# Antibody variants against a SnoaL-like domain-containing protein

Target, a SnoaL-like domain-containing protein: MTMTMPGPIAKYFAADRTGGEAFADCFAETAIVRDEGQVHEGRAAILRWKSGASAKYSYTSEPFAIEQDGEKTIVLSHLTGNFPGSPIDLRYAFTLEGDRIARLEIGS

Starting antibody Fv, numbered sequentially along each chain: VH: EVQLVQSGAEVKKPGSSVKVSCKASGGSIKKLGISWVRQAPGQGLEWMGGILNFFGTANYAQKFQGRVTITADESTSTAYMELSSLRSEDTAVYYCARLVNYVPPEGGSWGQGTLVTVSS VL: NFMLTQPHSVSESPGKTVTISCTRSSGNIGNVLLYWYQQRPGSAPTTVIYRGDNRPSGVPDRFSGSIDSSSNSASLTISGLKTEDEADYYCQSFDLSTNSIVFGGGTKLTVL

A model of the two together, with the target as the first chain:
């Protein structure tokens, strides 16, 4: 079964494994990511957050559900890797601004 | 292979409460994504609520909001469903189940069911 | 908020093929993965299809699931029908906007 995702969200999951400029390009310049109770503001902070995770763990992410909830796009993804608690399903709440991610909240 | 084993059948009077348990053999009970589903005689499956792993808290079907409480105890690997203010139409088999499993179920995604009979 | 609608009953002869439909009333059925359960009389349900078209270990390959976006429906297809396939069948999906589980009304399959 194949899901259709908005462009910047599809880019997010495609670039999630590799990081770098392709990953940062998914986000607006002033974007905010909230993950594990921490807030990362701006592309530079978001790239540091992603680089930290990639240095520590190796994982894959498979989106399996998507739906609009008001201004947010909700995605569920199945993560498998060498992190504690693997495998896990995570909930991503994306807020888009044009063709970029303005806000991302991750929780399970 | 995770198995879900439920507490035994109960007979209750109208106005009372019932608490059904669901013990899991393996895995973190909160990560298993346990839902509660009931089935009245001759009727279909009706979702009551659950503690789903990707929400982190109990969620309840609107019909049961205010009467049902769903909890989990990690130390005993047991989920609970308590239904209050029982009526005769609450007579049903109550199931615990893993209903949104990305990974295929490995021994069973459903408990064996608990018959609750509410009679005056 | 959406509903999943199934036919009340279907019947077919042994050896033949039956298809049970599950139609989503609003939103896109392909947005969230869909599950099928078999319930034999007196027994708890068991999963026969998960995530739209996958079979758990032990489920025969004559059971298959599919999604049709144009009709906004899912189908469970059982080929080579056997008498032991006589059961109630339920589709199930997930409503992300209300964080709830949605079941279809169930379909009684009779094998004559």
């Amino acid at each position: 079964m194949t899901m259709t995702m908005p462009g910047p969200i599809a880019k997010y999951f495609a670039a999630d494994r590799t990081g770098g400029e392709a990953f940062a390009d998914c986000f607006a310049e002033t974007a905010i990511v909230r993950d594990e109770g921490q807030v990362h503001e701006g592309r530079a902070a978001i790239l540091r957050w992603k680089s930290g995770a990639s240095a520590k763990y190796s994982y894959t992410s498979e989106p399996f559900a998507i739906e609009q909830d008001g201004e947010k796009t909700i995605v569920l993804s199945h993560l498998t890797g060498n992190f504690p608690g693997s495998p896990i399903d995570l909930r991503y709440a994306f807020t888009l601004e044009g063709d970029r991610i303005a806000r991302l909240e991750i929780g399970s | 292979e995770v198995q879900l084993v439920q507490s035994g059948a109960e007979v209750k009077k109208p106005g009372s409460s019932v608490k059904v348990s669901c013990k899991a053999s393996g895995g973190s009970i909160k990560k298993l994504g346990i839902s509660w589903v009931r089935q009245a005689p001759g009727q279909g499956l009706e979702w009551m609520g659950g503690i789903l792993n990707f929400f982190g808290t109990a969620n309840y079907a609107q019909k049961f909001q205010g009467r049902v409480t769903i909890t989990a105890d990690e130390s005993t690997s047991t989920a609970y469903m308590e239904l209050s203010s029982l009526r005769s139409e609450d007579t049903a088999v109550y199931y615990c189940a893993r209903l949104v499993n990305y990974v295929p179920p490995e021994g069973g995604s459903w408990g064996q069911g608990t018959l609750v009979t509410v009679s005056s | 908020n959406f509903m999943l609608t199934q036919p009340h009953s279907v019947s077919e002869s042994p050896g033949k093929t039956v298809t049970i439909s599950c139609t989503r009333s609003s939103g896109n059925i392909g947005n969230v993965l869909l599950y099928w359960y078999q319930q034999r009389p007196g027994s708890a349900p068991t999963t026969v299809i998960y995530r739209g078209d996958n079979r758990p270990s032990g489920v025969p390959d004559r059971f298959s699931g599919s999604i049709d976006s144009s009709s906004n429906s899912a189908s469970l297809t059982i080929s080579g029908l056997k008498t032991e396939d006589e059961a109630d069948y339920y589709c199930q999906s997930f409503d992300l906007s209300t964080n709830s589980i949605v079941f279809g009304g169930g379909t009684k399959l009779t094998v004559l």

All structures and binding outcomes described here were computed, not measured.

1. Light-chain L33P, in CDR-L1, was predicted to bind better than the start and became the working design. The leucine had rested against target F64, and proline kept that contact while adding target A65. Its compact ring may have fitted this strand more closely or steadied the loop, although several contacts elsewhere shifted too.

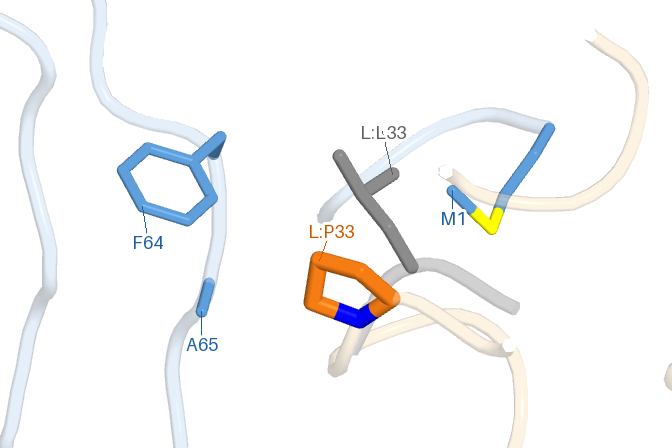
Light-chain L33P with target M1, F64 and A65, showing the old side chain in gray, the new one in orange and target residues in blue. Each close-up shows one of several predicted models, with close polar atoms joined by dashes; the text goes by what most predictions agree on, which may be fewer bonds.

2. With heavy-chain N101S, in CDR-H3, computed binding went up, and the mutation was kept. Neither residue touched the target consistently. Elsewhere, heavy-chain F54 gained a contact with target L76 while a few others lapsed, so the contacts offered no clear explanation.

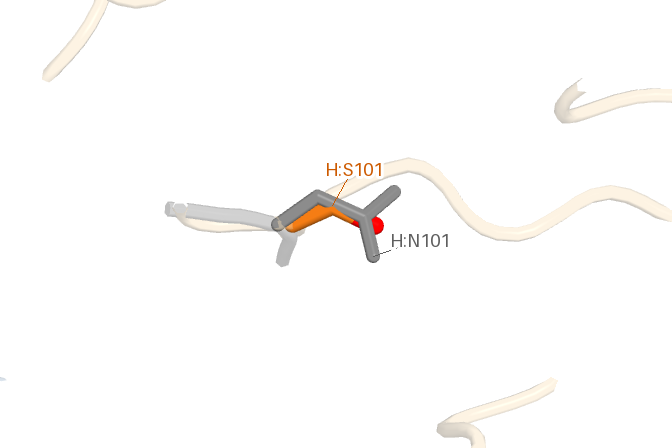
Heavy-chain N101S, with no target residue near enough to be drawn.

3. Light-chain D95S, in CDR-L3, was computed to be favorable and was carried forward. The aspartate had put a negative charge beside target E67. Serine hydrogen-bonded to that glutamate instead, and light-chain S97 gained a hydrogen bond to it as well. Trading repulsion for hydroxyl donors probably outweighed the loss of the salt bridge between light-chain R24 and target E67.

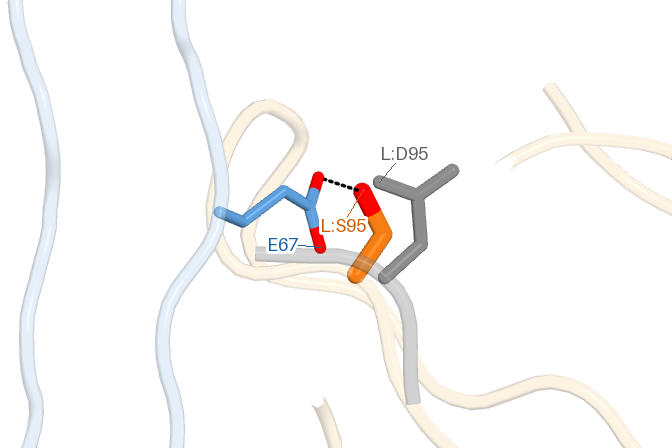
Light-chain D95S beside target E67.

4. Heavy-chain F54L/light-chain P33M weakened the modelled interaction, and the pair was dropped. In CDR-H2, F54 had no consistent contact at this stage, whereas leucine reached target L76, D89 and L90. Methionine kept the proline's contact with target F64 but lost A65. That matched the earlier preference for proline over leucine, but neither mutation could be blamed separately.

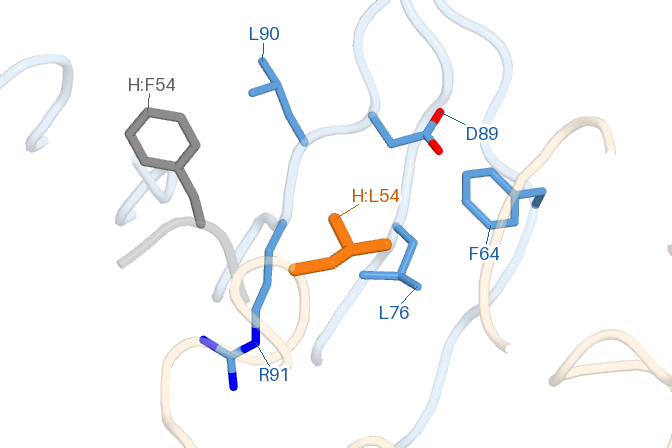
Heavy-chain F54L with target F64, L76, D89, L90 and R91, the old binder superimposed on the new pose.

5. Heavy-chain F54Y left computed binding about the same, so the working design did not change. Unlike the phenylalanine, tyrosine lay against target L76, D89 and R91, and it hydrogen-bonded to D89. The cost of stripping water from these polar groups may have offset the new contacts.

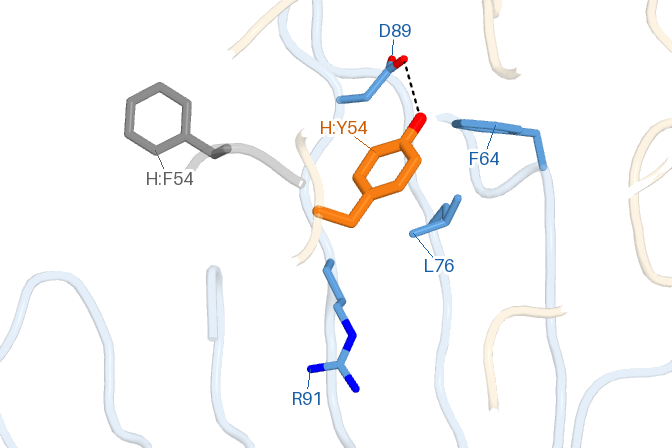
Heavy-chain F54Y with target F64, L76, D89 and R91, the old binder overlaid on the new pose.

6. The predicted effect of heavy-chain Y102L, in CDR-H3, was roughly neutral, and it was not adopted. Leucine preserved the tyrosine's packing against target F64 and H78 but could not hydrogen-bond to target E62. Light-chain S95 and S97 also lost their hydrogen bonds to target E67. Salt bridges appeared from light-chain R24 to target E67 and from light-chain R51 to target E62, perhaps compensating.

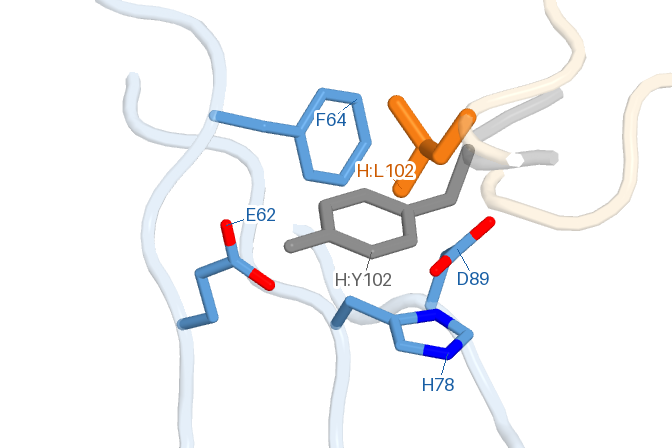
Heavy-chain Y102L among target E62, F64, H78 and D89.

7. Heavy-chain F54Y/light-chain N28D strengthened the modelled interaction, and both mutations entered the working design. Tyrosine again settled against target L76, D89 and R91, and neighbouring heavy-chain N53 gained a hydrogen bond to target D89. In CDR-L1, N28 had only grazed target T4, and the aspartate found no steady partner. Since F54Y alone had been neutral, the gain presumably came from N28D or from the combination, but the contacts did not reveal the aspartate's role.

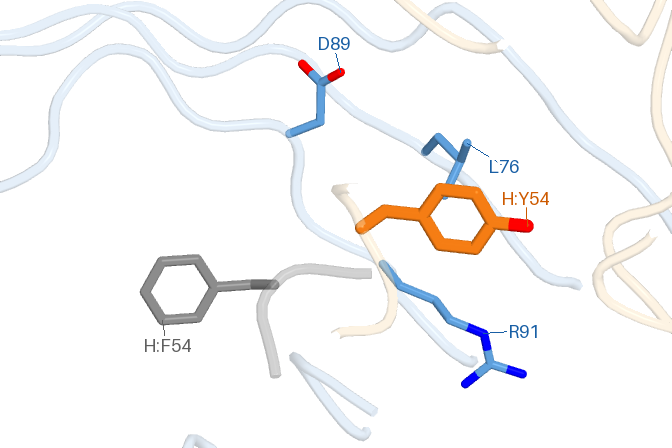
Heavy-chain F54Y with target L76, D89 and R91, the old binder superimposed on the new pose.

8. Heavy-chain Y102L, made on this updated design, was predicted to bind worse and was discarded. Leucine again touched target F64 and H78 but gave up both the hydrogen bond and the packing with target E62. Heavy-chain K31 lost its hydrogen bond to the target P87 backbone, heavy-chain Y54 its contact with target R91, and light-chain S95 its bond to target E67. No new salt bridges formed this time, which may explain why the same mutation fared differently.

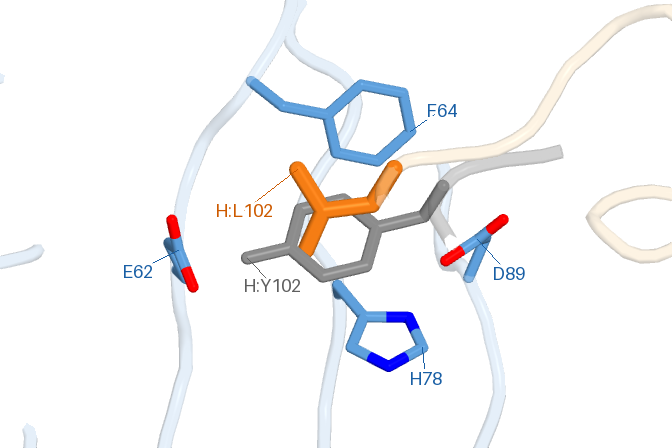
Heavy-chain Y102L with target E62, F64, H78 and D89.

9. With light-chain L96W, in CDR-L3, computed binding went down sharply, and leucine stayed. It had nestled among target A65, I66, E67, I74 and L76, with a backbone hydrogen bond to E67. The tryptophan variant could not be placed reliably on the target, so its contacts were unknown. Most likely the indole was too large for the space that leucine filled.

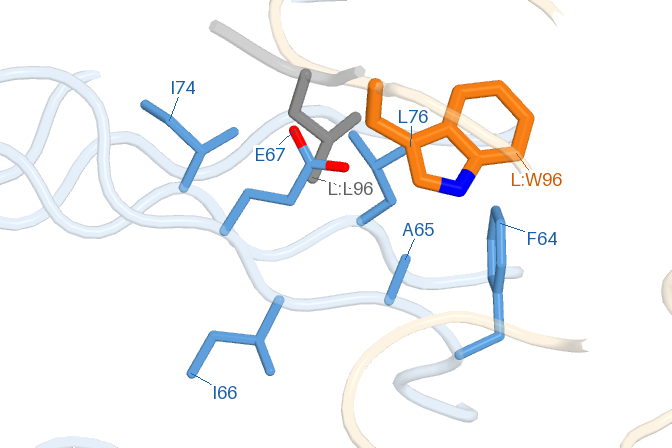
Light-chain L96W with target F64, A65, I66, E67, I74 and L76.

10. Heavy-chain N53H, in CDR-H2, made little difference to the modelled interaction and was not kept. Like asparagine, histidine hydrogen-bonded to target D89, and it also leaned against that residue. Either polar side chain seemed able to serve the aspartate, with no evident benefit from the extra packing.

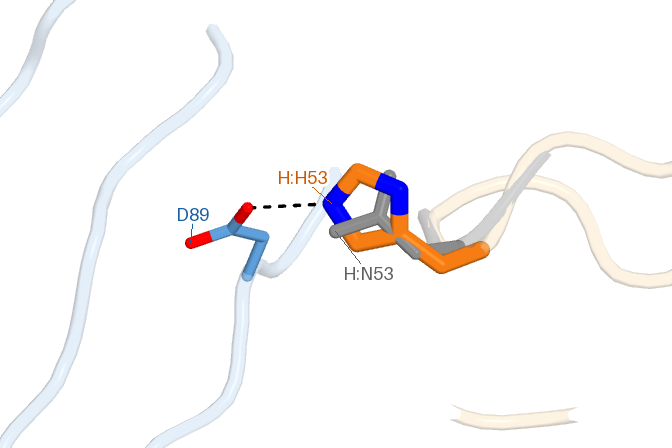
Heavy-chain N53H beside target D89.

11. Heavy-chain Y102P was computed to be unfavorable, so tyrosine remained. Proline contacted target F64, H78 and D89 but, like leucine, left target E62 without the tyrosine's hydrogen bond and packing. Nonpolar contact alone apparently fell short of a long ring tipped with a hydroxyl, and proline may also have constrained the loop.

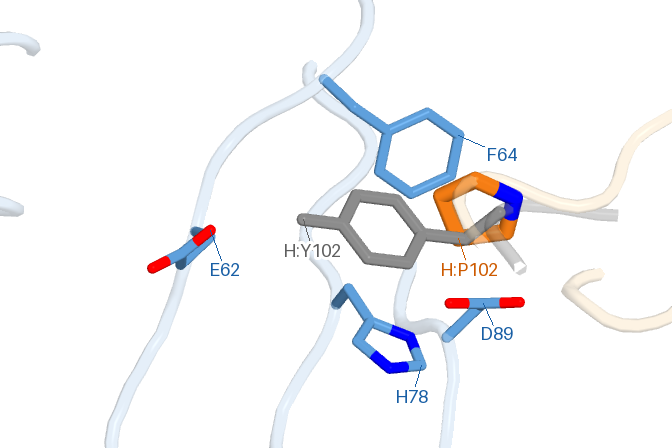
Heavy-chain Y102P among target E62, F64, H78 and D89.

12. For light-chain N31Y, in CDR-L1, the predicted effect was negative, and the mutation was set aside. Asparagine had packed against target I66, shared a backbone-to-backbone hydrogen bond with it, and hydrogen-bonded to the backbone of target T4. Tyrosine retained the I66 interactions but exchanged the T4 bond for contact with target M3. The short amide probably suited that stretch of backbone better than a bulky ring did.

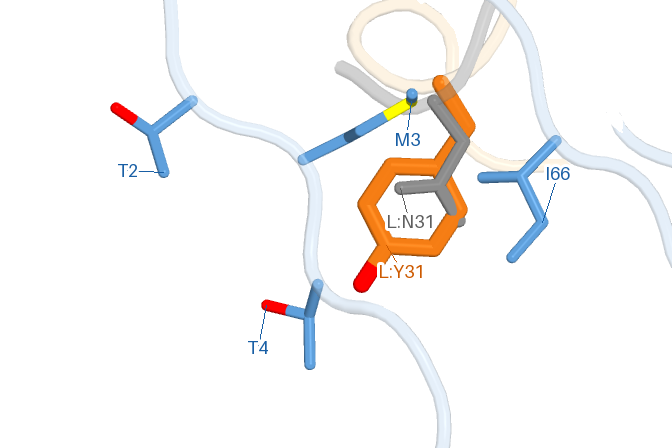
Light-chain N31Y with target T2, M3, T4 and I66.

13. Light-chain N31I was predicted to bind far worse, and the working design kept its asparagine. Isoleucine held the backbone bond to target I66 but lost both the packing there and the bond to target T4. Light-chain S97 also lost its backbone hydrogen bond to target E67. New contacts from heavy-chain K31 to target I88 and from light-chain R51 to target F64 did not make up for this. Losing the I66 packing, which tyrosine had preserved, may explain the larger drop.

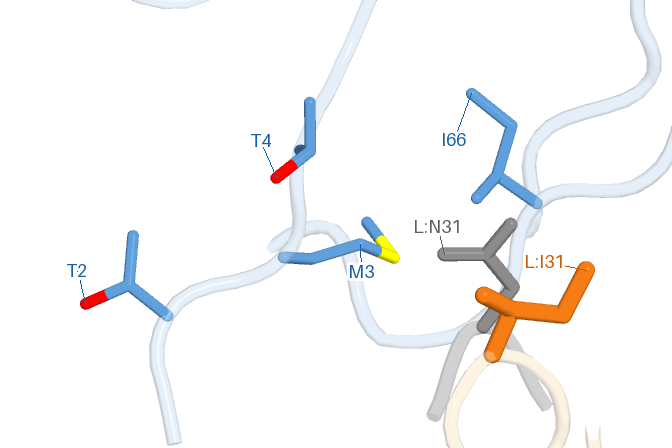
Light-chain N31I with target T2, M3, T4 and I66.

14. The modelled interaction got weaker with light-chain S95V, so serine was retained. Valine, having no hydroxyl, merely brushed target E67 where serine had hydrogen-bonded to it. The heavy-chain contacts also rearranged, with N53 losing target D89 and Y54 moving from target L76 and R91 to I88. Together with the earlier aspartate, this suggested that position 95 needed a neutral hydrogen-bond donor, beyond simply being free of negative charge.

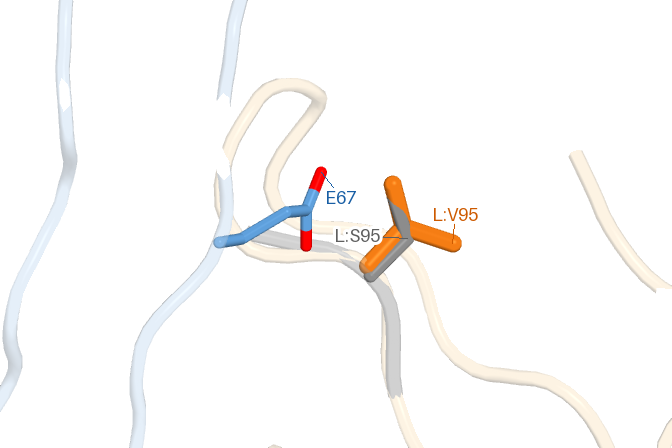
Light-chain S95V beside target E67.

15. Light-chain R51S/F94W was computed to be strongly unfavorable, and neither mutation was kept. In CDR-L2, arginine had made glancing contact with target F64, and serine made no lasting contact. In CDR-L3, phenylalanine had lain against target A65 and L76, while tryptophan kept only L76. The larger ring may have fitted poorly, or the arginine may have mattered more than its contact suggested. This trial could not separate the two.

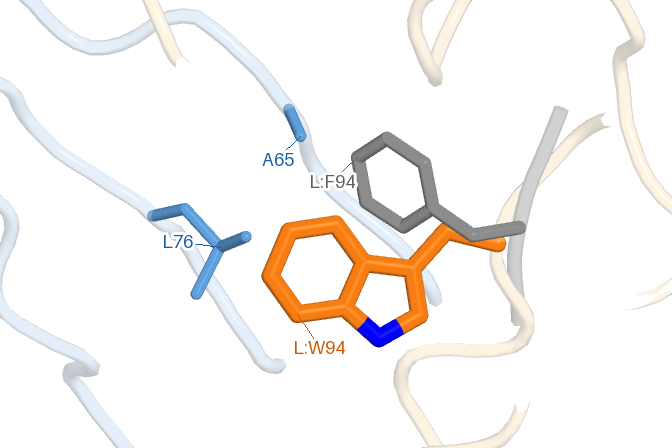
Light-chain F94W with target A65 and L76.

The best design overall was the working design from trial 7, carrying heavy-chain F54Y/N101S and light-chain N28D/L33P/D95S. It was predicted to bind far better than the start, and its interface was modelled with confidence.

Final sequence: VH: EVQLVQSGAEVKKPGSSVKVSCKASGGSIKKLGISWVRQAPGQGLEWMGGILNYFGTANYAQKFQGRVTITADESTSTAYMELSSLRSEDTAVYYCARLVSYVPPEGGSWGQGTLVTVSS VL: NFMLTQPHSVSESPGKTVTISCTRSSGDIGNVPLYWYQQRPGSAPTTVIYRGDNRPSGVPDRFSGSIDSSSNSASLTISGLKTEDEADYYCQSFSLSTNSIVFGGGTKLTVL

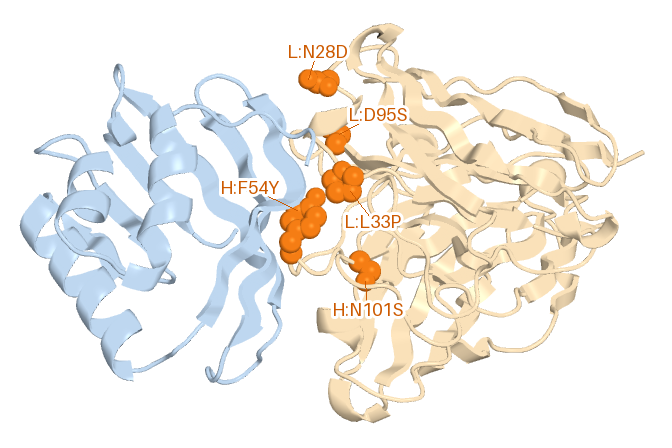
The whole final complex, with the target in pale blue, the binder in pale orange and side chains that differ from the start as orange spheres.

Against this target, the predictions favored closely fitting nonpolar side chains on the strand surface formed by F64, A65, I66, I74 and L76. Light-chain P33, F94 and L96 covered that surface. Around it, they favored neutral hydrogen-bond donors facing the target's acidic residues: light-chain S95, supported by S97, at target E67, heavy-chain Y102 at target E62, and asparagine or histidine at heavy-chain 53 for target D89. Light-chain 31 did best as asparagine, linking the target's T4 and I66. In the final model, heavy-chain Y54 and F55 also lay against target R91, and light-chain R24 again formed its salt bridge with target E67.

The predictions argued against an acidic or nonpolar residue at light-chain 95, an aromatic or branched nonpolar one at light-chain 31, and tryptophan at light-chain 96. The light-chain R51S/F94W pair was also costly, and replacing heavy-chain Y102 with a nonpolar residue was neutral at best. Added contacts alone were a poor guide, and the preferred side chains generally matched both the space and the polarity of the surface they faced.